Biochemist: The target is a bacterial Ig-like domain-containing protein from an Elusimicrobiota bacterium: MVKKQTKTVVRKTKYEITIDHPKNGEVITHKAHYAVRIGTPNQGVVELSINGSEFYKCRHSVGFWWYDWHNIPQGEHILVARLVDPQKNRTLRKSEPVKCIVK

The starting design is an 88-residue minibinder: SEREKDLKEMKKLLKEYKKSIRELKRAAKKASESEREAVLDAAFAVYDKVWEDLTKYAKKLGLKSKIIKEYAEEADKLEELIDELDKQ

Folding the sequences together gives this model.
């Protein structure tokens, strides 16, 4: 029948984390500041790495996690967020990487 | 060349990650309740290493390159295993 289209097991992941902004491939033209927005339905602490840097803590506000990215170099950047269980100091999930281009 | 060196190293590590993931899956099937957290910790550790290597090379090789996609596939397998272990 048509069950092929359903791939019907909706896998509920236990941990989710997504970089909402910037979008993958986004061009950023304001180098002084960009508010990176990260979403997760899970409890924990969110941290961000830019271009493979150490992970820096984000702030939680208005239902999202934010990193205020200042003095942004021109060029391509790869962003990865992680959700951390602070009690065990354990990375629960890393986001899909996002590439953005700063002009 | 430097790209060829990077690809060779990444392919070597990928084989090791695939082996580790197979061993973790087998260990997960056999784990007692008391052993479950240790298997889960090991799965998280491999997950971190796979993503660390993926991120390290992603800018140089591109997110759509074959080797980066292969690393992403292994990370996905680890996510599934972690979710199964952490659910029980």
């Amino acid at each position: 029948m048509v069950k092929k289209q359903t791939k019907t097991v909706v896998r509920k992941t236990k941990y989710e984390i997504t970089i909402d902004h910037p979008k993958n491939g986004e061009v950023i033209t304001h180098k002084a500041h960009y508010a990176v927005r990260i979403g997760t339905p899970n409890q924990g602490v969110v941290e961000l790495s830019i271009n493979g840097s150490e992970f820096y803590k984000c702030r939680h506000s208005v239902g999202f996690w934010w990193y205020d990215w200042h003095n942004i170099p021109q060029g391509e950047h790869i962003l990865v967020a992680r959700l951390v269980d602070p009690q065990k100091n354990r990375t629960l999930r890393k986001s899909e990487p996002v590439k953005c281009i700063v002009k | 060349s430097e790209r060829e060196k990077d690809l060779k190293e990444m392919k070597k590590l990928l084989k090791e990650y695939k082996k580790s993931i197979r061993e973790l899956k087998r260990a997960a099937k056999k784990a007692s309740e008391s052993e479950r957290e240790a298997v889960l910790d090991a799965a998280f550790a491999v997950y971190d290493k796979v993503w660390e290597d993926l991120t390290k090379y992603a800018k140089k090789l591109g997110l759509k390159s074959k080797i980066i996609k292969e690393y992403a596939e292994e990370a996905d397998k680890l996510e599934e295993l972690i979710d199964e272990l952490d659910k029980q």

Where do they meet?

Structural biologist: The binder's helices 2 and 3 and adjoining loops face the target's lysine- and arginine-rich stretch from K88 to P97, along with I78 and the loop carrying K14 and Y15. All structures and binding effects here come from computer modelling, not measurement.

Biochemist: With the start as the incumbent, what does D86->Y do?

Structural biologist: D86, in the binder's tail loop, forms a salt bridge with target K14 and hydrogen bonds with K14 and Y15. The mutant ranks far worse and has no reliable pose. Tyrosine probably sacrifices a closely fitted polar anchor.

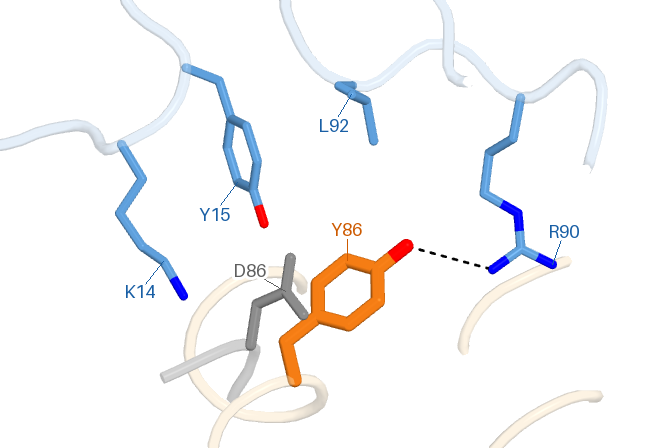
D86->Y, with the old side chain gray, the new one orange, and target K14, Y15, R90 and L92 blue. Only one of the repeated predictions is pictured each time, with dashes for its possible hydrogen bonds; the text goes by what most predictions agree on, which may be fewer bonds.

Biochemist: And D86->Y together with S65->M?

Structural biologist: S65 is a loop residue with no steady target contact. This pair also ranks far worse, with an uncertain pose. D86->Y alone could account for that.

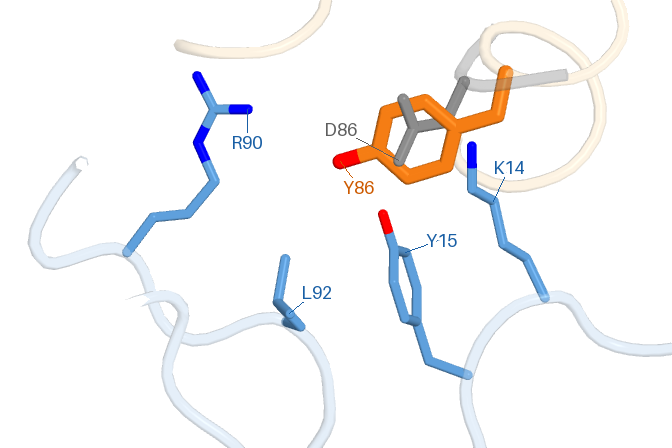
D86->Y, overlaid on the earlier pose, near target K14 and Y15.

Biochemist: What about L85->I in helix 3?

Structural biologist: L85 makes no lasting contact with the target. The mutation is expected to hurt, and the binder's placement becomes unclear. The contacts don't explain why.

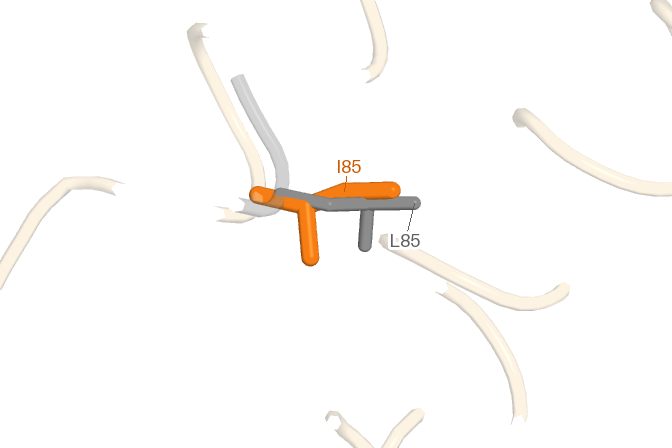
L85->I, with no target residue close enough to draw.

Biochemist: F44->I in helix 2?

Structural biologist: F44 lies against target R90, T91 and L92. The mutant underperforms in silico, without a dependable pose. A branched side chain may cover that strand less well than a flat ring.

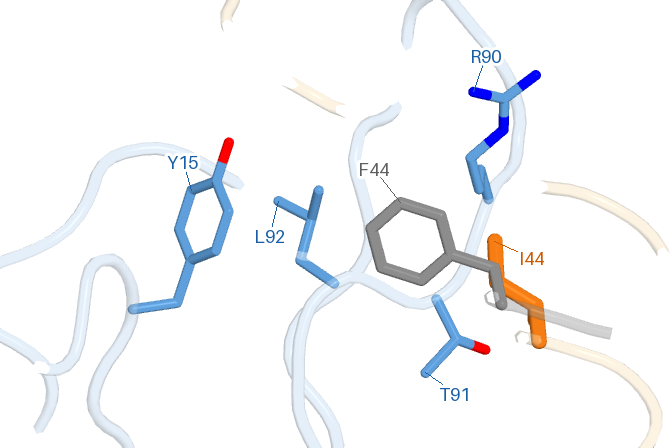
F44->I beside target Y15, R90, T91 and L92.

Biochemist: How do T55->K and L63->P fare together?

Structural biologist: T55 in helix 2 grazes target G52 and V80, while loop residue L63 rests on target I78 and P97. The mutant ranks worse and cannot be placed confidently. Lysine may suit this greasy patch poorly, or proline may distort the loop.

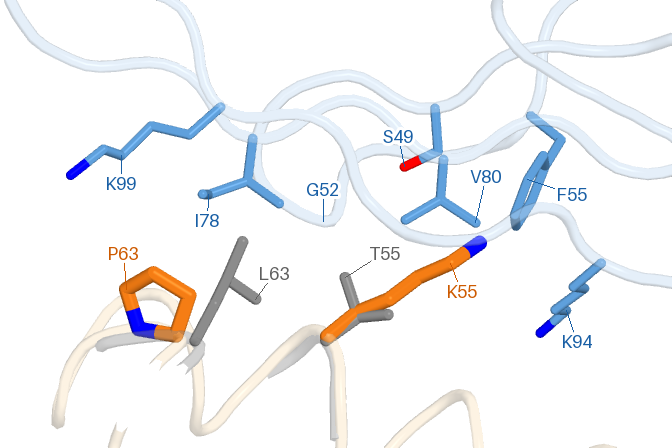
T55->K and L63->P, overlaid on the earlier pose, near target G52, I78 and V80.

Biochemist: What about D86->E?

Structural biologist: This lengthens the acid that holds target K14 and Y15. It is predicted to diminish binding sharply, leaving no trustworthy pose. Since the charge is retained, aspartate's shorter reach seems to matter.

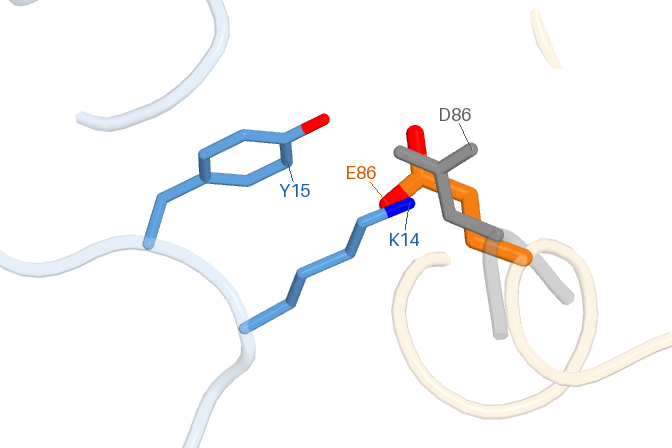
D86->E beside target K14 and Y15.

Biochemist: E37->R with L63->M?

Structural biologist: E37 in helix 2 forms a salt bridge with target K88, and L63 touches target I78 and P97. The mutant ranks far worse, its pose unresolved. Repulsion between arginine and K88 is plausible, though methionine could contribute.

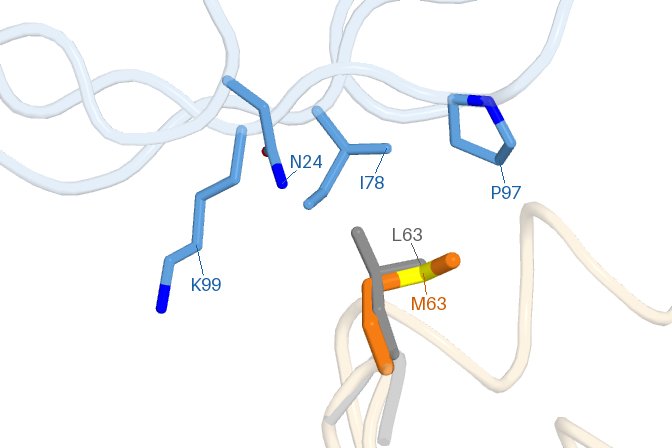
L63->M, overlaid on the earlier pose, near target I78, P97 and K99.

Biochemist: E79->M with E80->L, both in helix 3?

Structural biologist: E79 pairs with target R93, whereas E80 has no steady partner. The combination is expected to hurt badly, and no clear pose emerges. Losing that salt bridge is a likely cause, but neither mutation is isolated.

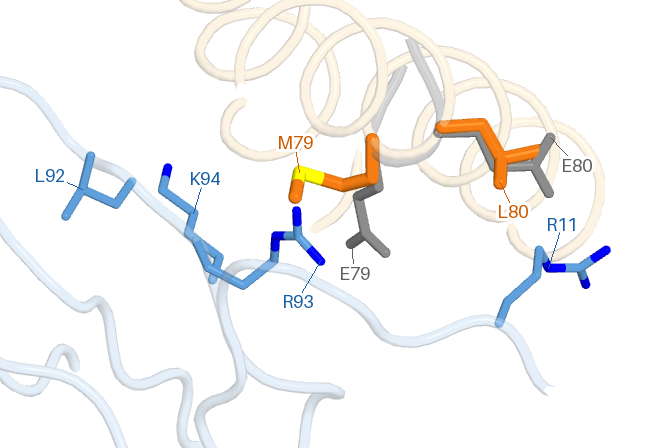
E79->M and E80->L, overlaid on the earlier pose, near target R11 and R93.

Biochemist: W51->D with D86->E?

Structural biologist: W51 in helix 2 leans on target K94 and P97, and D86 holds target K14 and Y15. This mutant greatly underperforms in silico and lacks a credible pose. So does D86->E alone, leaving tryptophan's importance open.

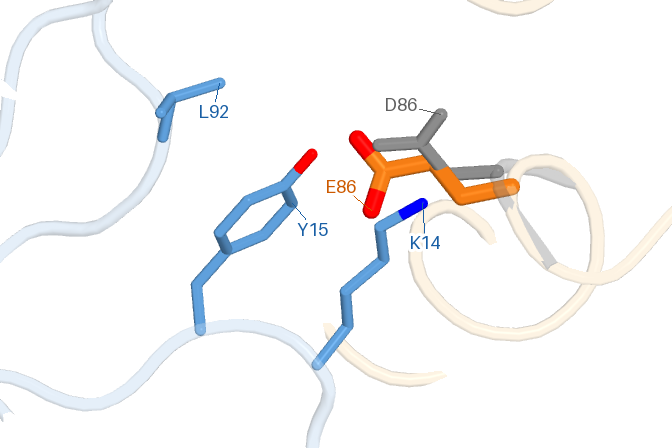
D86->E, overlaid on the earlier pose, near target K14, Y15 and L92.

Biochemist: And F44->D?

Structural biologist: That replaces the ring covering target R90 to L92. It ranks far worse, with no settled placement. Despite the nearby arginine, this spot appears to want broad packing more than negative charge.

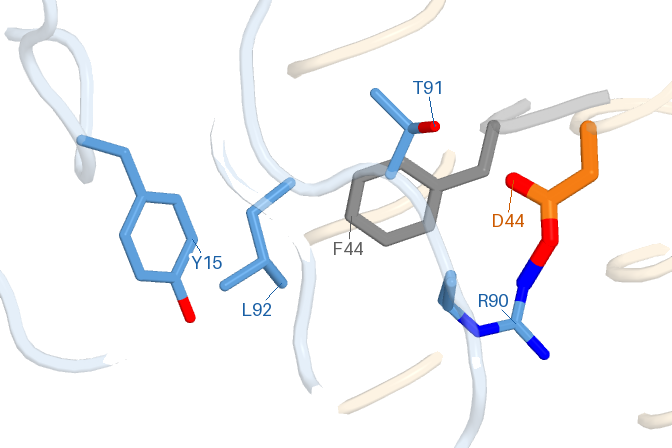
F44->D beside target Y15, R90, T91 and L92.

Biochemist: What does K59->V do in helix 2?

Structural biologist: K59 hydrogen bonds to the backbone of target E76. The mutation is predicted to boost binding greatly, and this mutant becomes the incumbent. V59 nestles against target N51, where a compact side chain may fit better than a long, flexible cation.

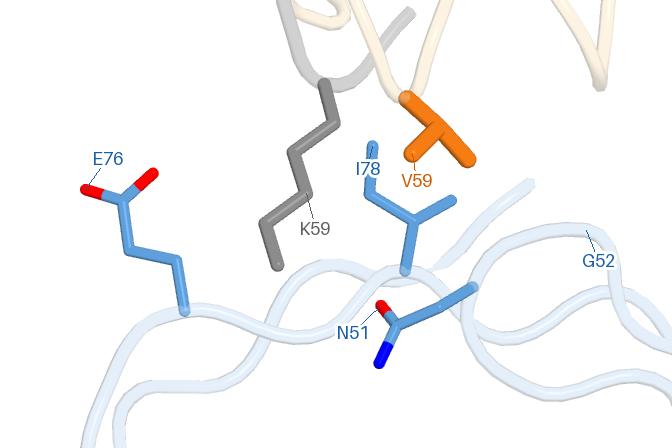
K59->V among target N51, G52, E76 and I78.

Biochemist: On that background, D41->G with E80->R?

Structural biologist: D41 in helix 2 forms a salt bridge with target R90, and in this incumbent E80 forms one with target R11. The mutant ranks better, so both mutations carry forward. G41 only brushes R90, and R80 lies against R11 despite their like charges. New salt bridges join binder E37, D48 and D76 to target R90, K94 and R11, respectively. These may outweigh the losses, though neither mutation can be credited separately.

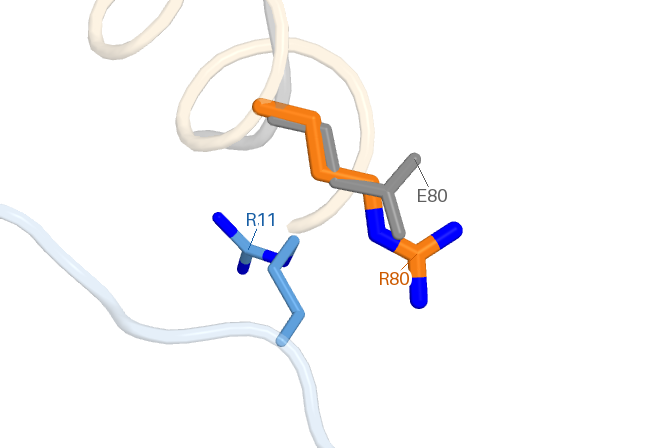
E80->R beside target R11.

Biochemist: K5->R in helix 1?

Structural biologist: K5 has no steady target contact. The ranking hardly moves, and the incumbent stays. Arginine finds no partner either, which presumably explains it.

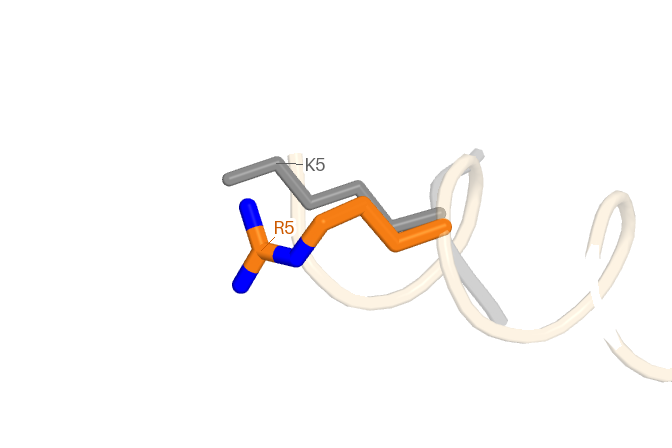
K5->R, with no target residue close enough to draw.

Biochemist: F44->Y with D48->E, both in helix 2?

Structural biologist: F44 now rests on target R90 and L92, and D48 pairs with target K94. The mutant ranks worse. Both replacements keep those partners and add target T91, and E48 also reaches target R82. Elsewhere, binder V59 and L63 gain packing, but D86 loses its hydrogen bond to target Y15. The binder may shift unfavorably; extra contacts need not mean a better design.

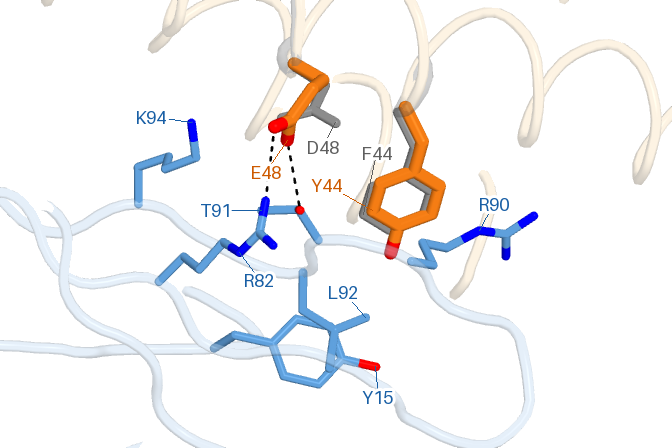
F44->Y and D48->E near target R82, R90, T91, L92 and K94.

Biochemist: E52->D with T55->V, in the same helix?

Structural biologist: E52 scarcely reaches target K94, and T55 skims target G52 and V80. This mutant outperforms the incumbent in silico and replaces it. D52 forms a salt bridge with K94, while V55 packs against V80. Either could help: a better placed acid, or a methyl replacing a hydroxyl beside a hydrophobic residue.

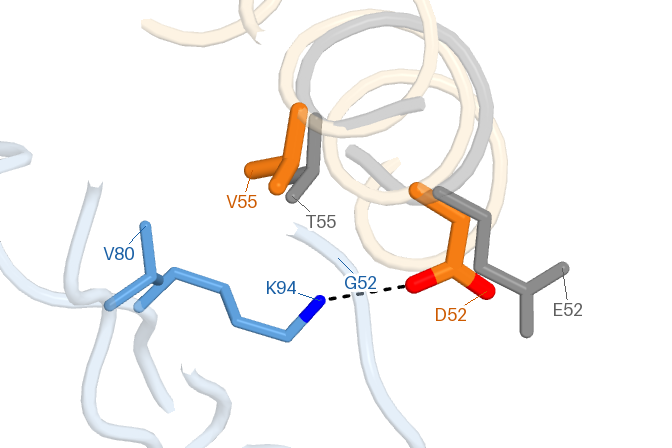
E52->D and T55->V near target G52, V80 and K94.

Biochemist: What about F44->Y by itself?

Structural biologist: Here F44 touches target Y15, R90 and L92. The mutant ranks about level, so phenylalanine stays. Y44 retains R90 and L92, although binder D86 loses target Y15 and binder D76 loses target R11. Either ring seems acceptable. That points toward D48->E in the earlier pair, though the backgrounds differ, and suggests that losing Y15 alone is tolerable.

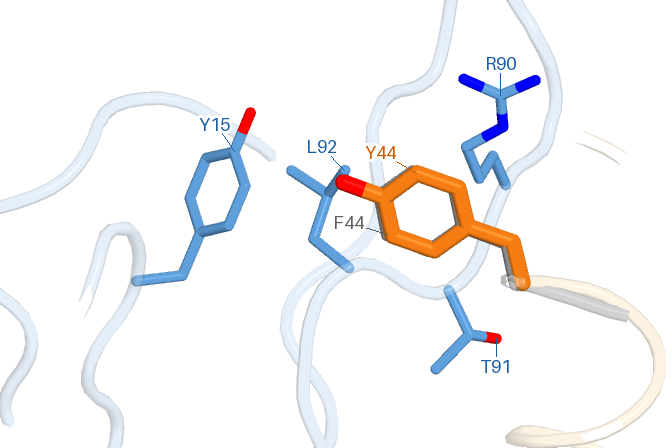
F44->Y beside target Y15, R90, T91 and L92.

Biochemist: And E37->Q with D76->Q?

Structural biologist: E37 bridges to target K88 and R90, and D76 in helix 3 to target R11. The pair is predicted to diminish binding severely. Q37 has no steady contact, Q76 just grazes target E96, and binder E79 loses its salt bridge to target K3. Neutral amides probably cannot replace the charge pairing, though each mutation's share is unknown.

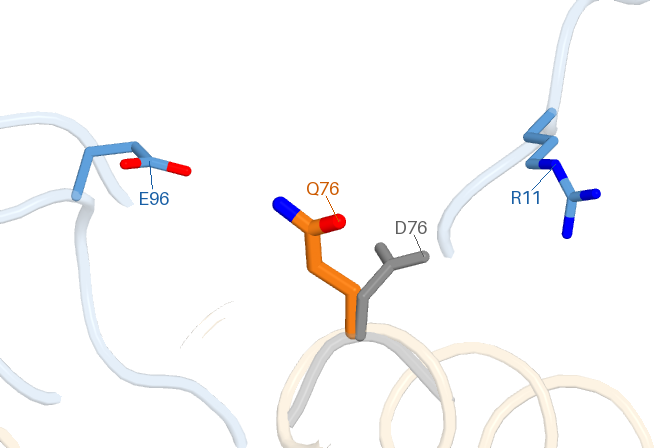
D76->Q near target R11 and E96.

Biochemist: Which design is best overall?

Structural biologist: The one carrying D41->G, E52->D, T55->V, K59->V and E80->R, which ranks far better than the start and has a confidently predicted interface: SEREKDLKEMKKLLKEYKKSIRELKRAAKKASESEREAVLGAAFAVYDKVWDDLVKYAVKLGLKSKIIKEYAEEADKLERLIDELDKQ

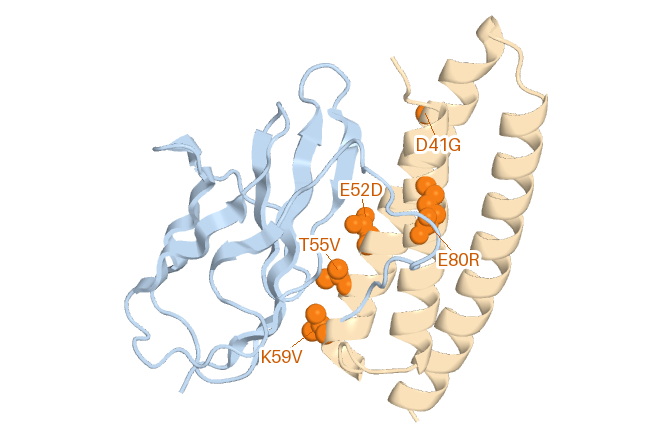
The final complex, with the target pale blue, the binder pale orange, and side chains that differ from the start as orange spheres.

Biochemist: So what does this target want from a binder?

Structural biologist: The predictions favor well-placed acids around a hydrophobic center. The clearest single-position preferences are aspartate at binder 86 for target K14, an aromatic ring at 44 over target R90 and L92, and valine rather than lysine at 59 beside target N51. Binder Y47, W51, V55 and L63 extend the modelled packing across target R93, K94, P97, V80 and I78.

Support for the other acids comes from contacts and paired mutations: binder E37 faces target K88 and R90, D48 and D52 face K94, and D76, E79 and D83 engage the target's K3, R11 and R93 cluster.

The predictions argue against enlarging binder D86, removing the ring at 44 or putting isoleucine at 85. Less directly, they discourage stripping the charge from 37, 76 or 79 and lengthening D48. Placement appears to count for more than total negative charge, since the best design gives up the acids at 41 and 80.